A tryptophan on one of the target's helices marked one end of the binding site, a largely helical surface of leucines and isoleucines with a few charged residues among them. The target was a DsbA family protein from an unclassified Spirosoma, possibly a single domain of it, and the binder was a 65-residue minibinder.

Target sequence: MSTYQPGYFTSCELLNITEFGDITTSQSRIARQIISASIAPFSEQIEYRYRYFPDLKKTESLLAAIALEAARKQHKFQLMYNALLSLPTINTLTLLKLASTLELIQHKFIPDLLCDHIHTIIKSDWLEGTNLCLTQAPALFVNGHRFHGKFTNAKLNPFVSFHLEQSRKSSFVTNN

Starting binder: MSKYDIDDENVSKKDKKKLRKLDDVEELLFDDLKKYGPLTDEEIAEILRRNRRRRRRDRERRRDR

In silico complex, binder last:
């Protein structure tokens, strides 16, 4: 007699974590660091997404978002992110230099800087942030619930743990 | 259909105006890549031709006809 019942409780659904960011602000840089540290212990239980919420009045903010998405297509998002942190000025020349330093495939990267699809991703992310009532980056959503407060591990860790616990409670097959 | 398609009917005119700043950045990138980048003028022109064809198809799909 089999009592296996996967039908009403599958394995835990991944916790959806969405960060809206603008690398040109110190607040977003700090938030990304803190968020990364808080979610790292649970990486197998998390589906993380970085979305762009640039300051549309700042050319550097838009250029940074474009460069990050172009690098993400080559699986080098984090390398580009780290490189941009050290860059005194974000412009076309410094991005071309970074593409070389990071060993990006330049015949993909350079056309991607002008790619309508990448620009549409940035527009779509910005519009979604606005629809979620954001006025600036950073922002963090965990399963659609917005984190409020200062980005510190002391405040973020309980927030992430709480939502992981809520997700695990729906998976009672694994606990019974 | 791409998950990043933008429905123009749900975007306010104010937000569309703000988003045109991305067009300014596209022009900046185009001018700088012609001047400083490894792409030839013909390669850049082909990118712009593909973008114009895509924008024309998108407008035709949204029309009531």
């Amino acid at each position: 007699m089999s009592t296996y019942q996967p039908g009403y409780f599958t394995s835990c659904e991944l916790l959806n974590i969405t960060e809206f960011g603008d690398i040109t602000t110190s607040q977003s840089r700090i938030a990304r660091q803190i968020i990364s540290a808080s979610i790292a212990p649970f990486s197998e239980q998390i589906e993380y997404r970085y979305r762009y919420f640039p300051d549309l009045k700042k050319t550097e903010s838009l250029l940074a978002a474009i460069a990050l998405e172009a690098a993400r297509k080559q699986h080098k998002f984090q390398l580009m992110y780290n490189a941009l942190l050290s860059l005194p000025t974000i412009n076309t020349l410094t991005l071309l230099k970074l593409a070389s330093t990071l060993e990006l495939i330049q015949h993909k990267f350079i056309p991607d800087l002008l790619c309508d699809h990448i620009h549409t991703i940035i527009k779509s992310d910005w519009l979604e942030g606005t629809n979620l009532c954001l006025t600036q980056a950073p922002a963090l959503f965990v399963n659609g619930h917005r984190f409020h407060g200062k980005f510190t591990n002391a405040k973020l860790n309980p927030f992430v743990s709480f939502h992981l616990e809520q997700s695990r409670k729906s998976s009672f097959v694994t606990n019974n | 259909m791409s998950k990043y398609d933008i429905d123009d009917e749900n975007v306010s005119k104010k937000d569309k105006k703000k988003l045109r700043k991305l067009d300014d950045v596209e022009e900046l990138l185009f001018d700088d890549l012609k001047k400083y980048g490894p792409l030839t003028d013909e390669e850049i022109a082909e990118i712009l031709r593909r973008n114009r064809r895509r924008r024309r198809r998108d407008r035709e799909r949204r029309r009531d006809r």

All structures and changes in binding were computed, not measured. Each round made two replacements in the best design so far, called the reference, and compared the result with it.

## Round 1: positions 32 and 47

It would seem that aspartate 32 to proline, with isoleucine 47 to valine, left predicted affinity lower. The binder's Asp32, in its first helix, had hydrogen-bonded to the target's Thr92. Proline kept the contact but lost the bond, and it also tends to disrupt helices. Val47, in the second helix, still met the target's Pro111 and Leu114, so proline was the likelier culprit. The starting design remained the reference.

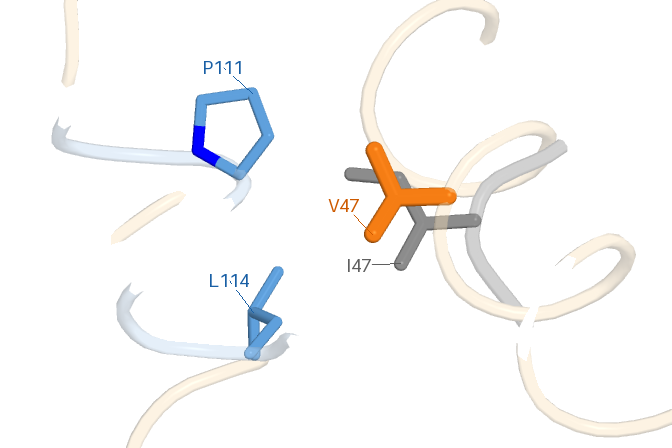
Isoleucine 47 to valine beside the target's Pro111 and Leu114, with the old side chain gray, the new one orange and target residues blue. Only one of the repeated predictions is pictured each time, with dashes for its possible hydrogen bonds; some don't hold up in repeat predictions, and the text doesn't count them.

## Round 2: positions 3 and 29

Lysine 3 to methionine, with leucine 29 to tyrosine, was computed to be highly unfavorable for binding. The binder's Lys3 had lain in a loop near the target's like-charged Arg49, while Leu29 had nestled against the target's Leu63, Thr92 and Leu113. Tyrosine may have been too bulky and polar for that spot, but the variant could not be placed reliably on the target.

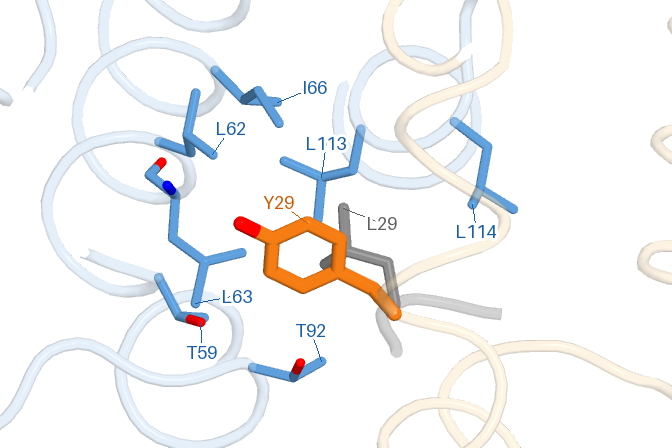
Leucine 29 to tyrosine, laid onto the earlier pose, near the target's Leu63, Thr92 and Leu113.

## Round 3: positions 19 and 32

Under leucine 19 to alanine and aspartate 32 to glycine, predicted binding was far worse. The binder's Leu19 had rested on the target's Leu56, Lys123, Trp126 and Leu127, a patch that alanine's methyl group could hardly cover. Glycine removed the side chain that had bonded to the target's Thr92, and may have loosened the helix. No trustworthy complex emerged, and either replacement could have been responsible.

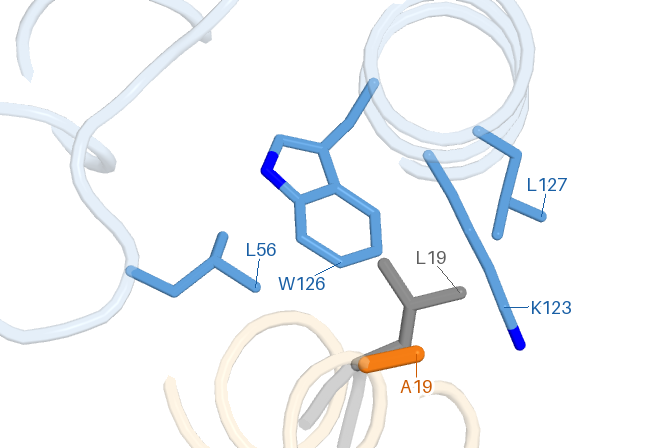
Leucine 19 to alanine beside the target's Leu56, Lys123, Trp126 and Leu127.

## Round 4: positions 22 and 26

After leucine 22 to tyrosine and glutamate 26 to aspartate, the binder was predicted to hold the target more loosely than the reference did. Tyr22 kept leucine's contacts with the target's Leu62, His119 and Lys123, and added Ile66 and Ile122. The binder's Asp26 hydrogen-bonded to His119, where glutamate had simply leaned on it. These gains did not explain the decline, though burying a hydroxyl may have been costly, and the binder's Tyr4 lost its hydrogen bond to the target's Arg49.

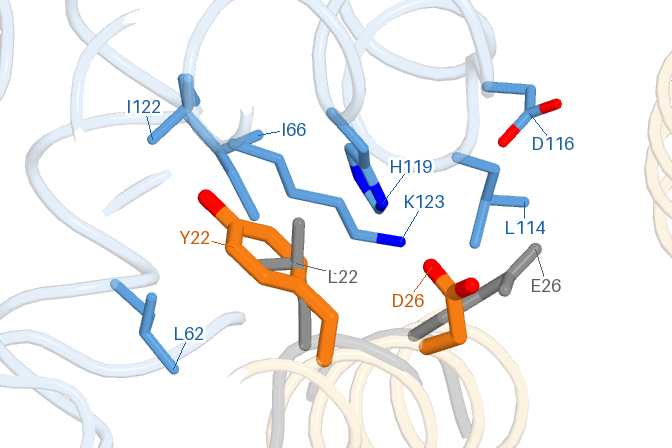
Leucine 22 to tyrosine and glutamate 26 to aspartate near the target's Leu62, Ile66, His119 and Ile122.

## Round 5: positions 4 and 22

The likely effect of tyrosine 4 to valine and leucine 22 to valine was that modelled binding got neither stronger nor weaker. Val4 gave up tyrosine's contacts with the target's Arg49 and Ile121 and only grazed Thr120. Val22 kept the target's His119 and Lys123 but fell short of Leu62. The lost contacts apparently contributed little, and the reference stood.

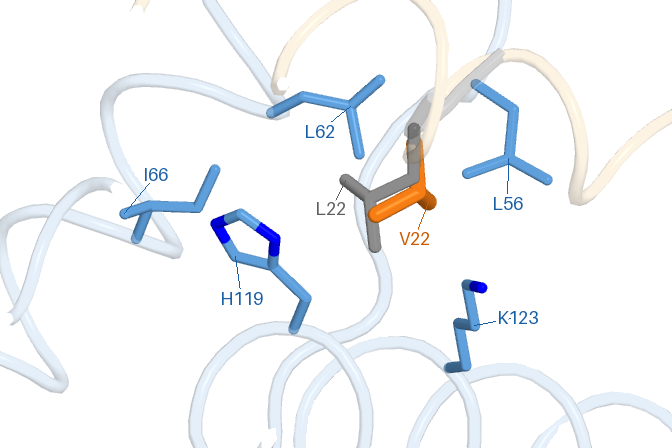
Leucine 22 to valine near the target's Leu62, His119 and Lys123.

## Round 6: positions 25 and 51

With valine 25 to alanine and asparagine 51 to serine, the binder was expected to bind much as before. Of valine's partners on the target, Thr59, Leu62 and Leu63, alanine retained only Leu62. The binder's Leu29 now reached the target's Ile66, perhaps compensating. Asn51 had only brushed the target's Leu114 and Asp116, so little was at stake when serine made no lasting contact. The reference was unchanged.

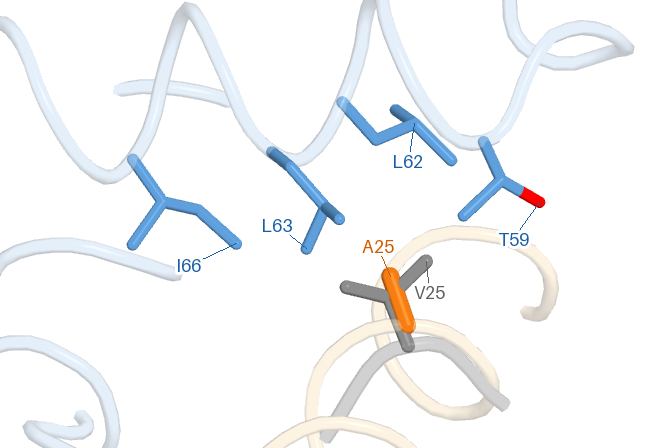
Valine 25 to alanine beside the target's Thr59, Leu62 and Leu63.

## Round 7: positions 33 and 37

It would seem that leucine 33 to methionine, with glycine 37 to isoleucine, left predicted affinity far lower. The binder's Leu33 had sat among the target's Thr92, Leu96, Ile110 and Leu114, and flexible methionine may have fitted less snugly. Gly37, in the loop after the first helix, had just skimmed Leu96, and a branched side chain could have strained that turn. Without a dependable pose, both explanations remained guesses.

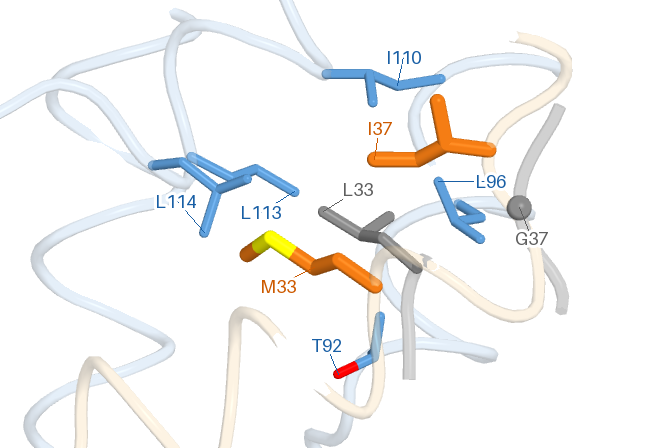
Leucine 33 to methionine and glycine 37 to isoleucine, laid onto the earlier pose, near the target's Leu96, Ile110 and Leu114.

## Round 8: positions 22 and 38

Leucine 22 to phenylalanine, with proline 38 to leucine, was computed to be favorable for binding. Phe22 kept the target's Leu62, His119 and Lys123 and extended to Ile122. Leu38, in the connecting loop, met the target's Ile110 as proline had, and the binder's Lys21 gained a hydrogen bond to the target's Thr59. Unlike tyrosine in round 4, phenylalanine brought no hydroxyl to this largely nonpolar patch. That may have mattered, but the accompanying replacements differed too. Both changes entered the new reference.

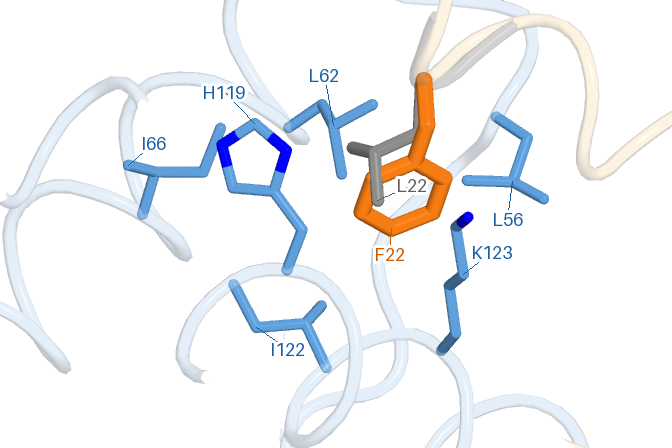
Leucine 22 to phenylalanine near the target's Leu62, His119, Ile122 and Lys123.

## Round 9: positions 3 and 30

Under lysine 3 to arginine and phenylalanine 30 to arginine, predicted binding was better. The binder's Lys3 had no persistent partner in the reference. Arg3 formed a salt bridge with the target's Asp125, lay against Ile121 and the like-charged Arg51, and hydrogen-bonded through its backbone to Ser124. The binder's Ser2 also bonded to Ser124, while Arg30 touched the target's Leu114 as phenylalanine had. Anchoring of the N-terminal loop seemed the likelier source of the gain, and both arginines were carried forward.

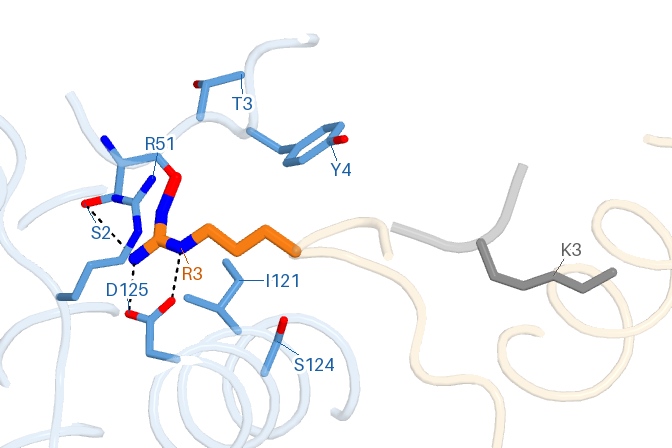
Lysine 3 to arginine, with the old binder laid onto the new pose, near the target's Arg51, Ile121, Ser124 and Asp125.

## Round 10: positions 19 and 55

After leucine 19 to phenylalanine and arginine 55 to lysine, the modelled binder held on more loosely than the reference. Phe19 kept the target's Lys123, Trp126 and Leu127 and also reached Leu56. Lys55, in the second helix, preserved arginine's salt bridge to the target's Asp116. Since neither lost a partner, the contacts left the result unexplained.

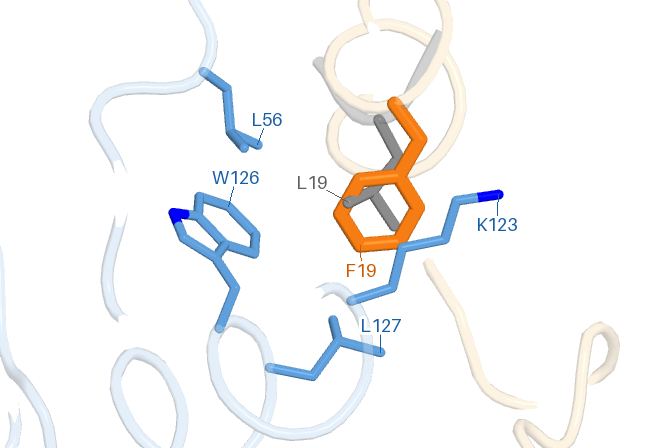
Leucine 19 to phenylalanine beside the target's Leu56, Lys123, Trp126 and Leu127.

## Round 11: positions 19 and 26

The likely effect of leucine 19 to phenylalanine, now with glutamate 26 to isoleucine, was weaker computed binding. Phe19 made the same contacts as in round 10, and Ile26 settled on the target's His119, which glutamate had only grazed in the reference. However, the binder's Ser2, Arg3 and Val11 lost contacts with the target's Ser124, Ile121 and Leu127, respectively. Two declines sharing Phe19 suggested that the ring fitted less well than leucine.

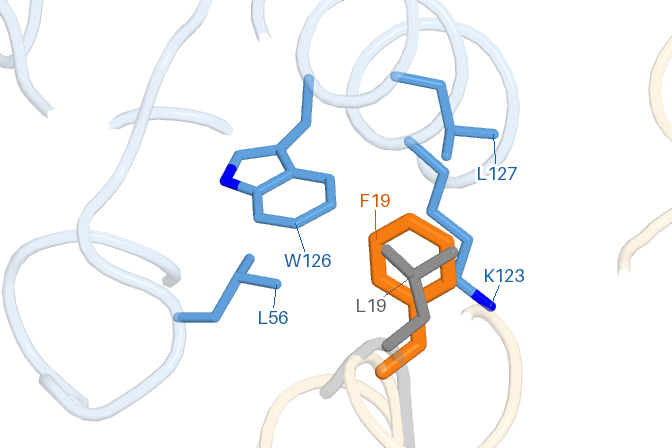
Leucine 19 to phenylalanine near the target's Lys123, Trp126 and Leu127.

## Round 12: positions 5 and 29

With aspartate 5 to serine and leucine 29 to lysine, the binder was expected to bind far less avidly. Ser5, like aspartate, scarcely met the target's Thr120. Lys29 kept the target's Leu63 and Leu113, lost Thr92, and hydrogen-bonded to His119 and the Leu113 backbone. Those bonds probably could not repay the cost of placing a charge among leucines. As in round 2, the spot seemed to suit a compact, nonpolar side chain.

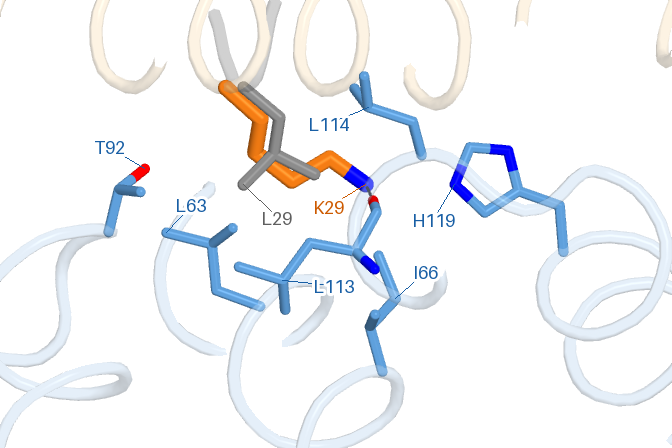
Leucine 29 to lysine near the target's Leu63, Thr92, Leu113 and His119.

## Round 13: positions 33 and 54

It would seem that leucine 33 to phenylalanine, with arginine 54 to tyrosine, left predicted affinity lower. Phe33 traded the target's Leu96 for Leu113, and the binder's Leu29 and Tyr36 both lost the target's Thr92, hinting at a disturbed fit. Arg54 had made a salt bridge to the target's Asp116 and a hydrogen bond to His117, whereas neutral tyrosine merely rested on Asp116. Either change could have accounted for the loss.

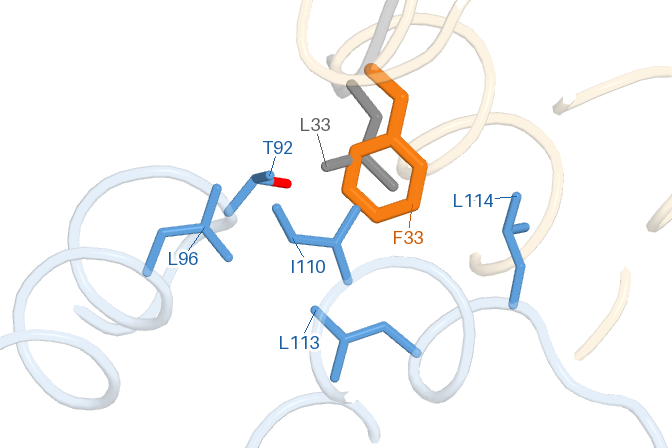
Leucine 33 to phenylalanine among the target's Thr92, Leu96, Ile110, Leu113 and Leu114.

## Round 14: positions 3 and 39

Arginine 3 to histidine, with leucine 39 to methionine, was computed to be unfavorable for binding. His3 kept the backbone bond to the target's Ser124 but lost Arg51, Ile121 and the Asp125 salt bridge, as might be expected of a shorter, mostly uncharged side chain. Met39 met the target's Ile110 just as leucine had, which pointed to position 3 as the probable cause.

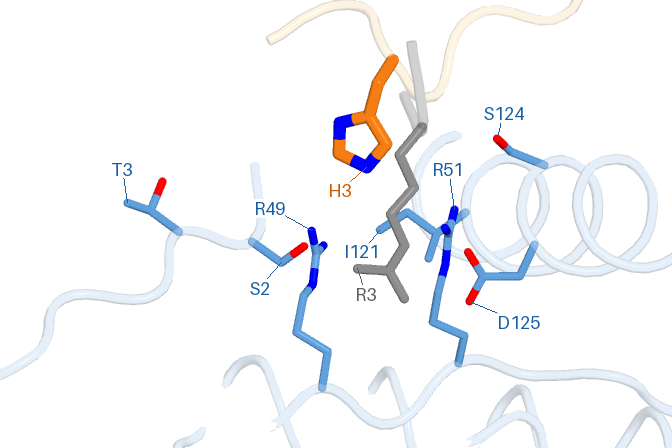
Arginine 3 to histidine near the target's Arg51, Ile121, Ser124 and Asp125.

## Round 15: positions 25 and 26

Under valine 25 to isoleucine and glutamate 26 to lysine, predicted binding was worse. Ile25 kept the target's Leu62 but exchanged Leu63 for Thr59, while the binder's Lys21 lost its bond to that threonine. Lys26 gained a salt bridge to the target's Asp116 and contact with His119, but the binder's Arg30 left the target's Leu114. Both larger isoleucine and the added charge may have displaced useful neighbors.

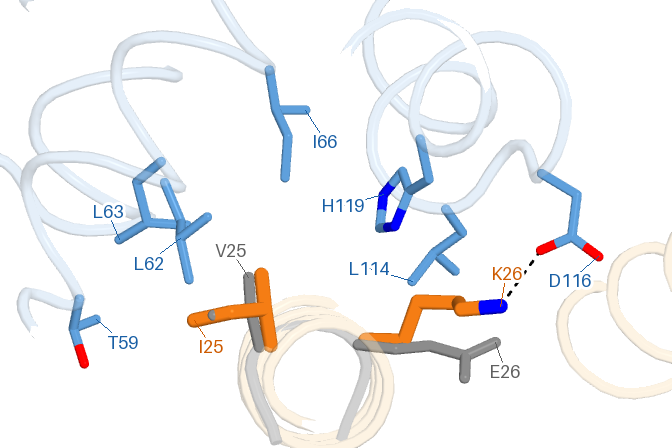
Valine 25 to isoleucine and glutamate 26 to lysine near the target's Thr59, Leu62, Asp116 and His119.

## The resulting design

The best design was the reference from round 9, carrying Arg3, Phe22, Arg30 and Leu38. It was predicted to bind far better than the start, through a confidently modelled interface.

Final binder: MSRYDIDDENVSKKDKKKLRKFDDVEELLRDDLKKYGLLTDEEIAEILRRNRRRRRRDRERRRDR

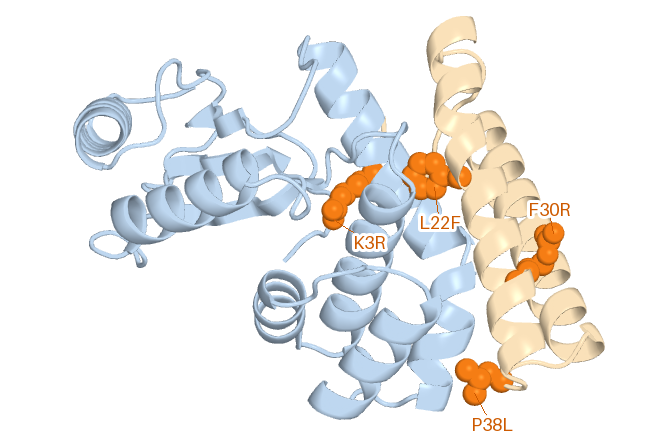
The whole final complex, with the target pale blue, the binder pale orange and side chains that differ from the start as orange spheres.

## What the target wanted

Because replacements came in pairs, each preference was an inference. The predictions favored a nonpolar face on the binder's first helix: Leu19 against the target's Trp126 and Leu127, Leu29 against its Leu63 and Leu113, and Leu33 against its Leu96, Ile110 and Leu114. Position 22 had room for phenylalanine, while position 25 tolerated alanine as well as valine.

Around that core, they favored the binder's Arg3 by the target's Asp125, its Arg54 and Arg55 by the target's Asp116, and its Asp32 by the target's Thr92. They argued against resizing the core leucines, putting a charge at 29, placing proline or glycine at 32, or filling in Gly37. Extra contacts alone did not reliably improve predicted binding.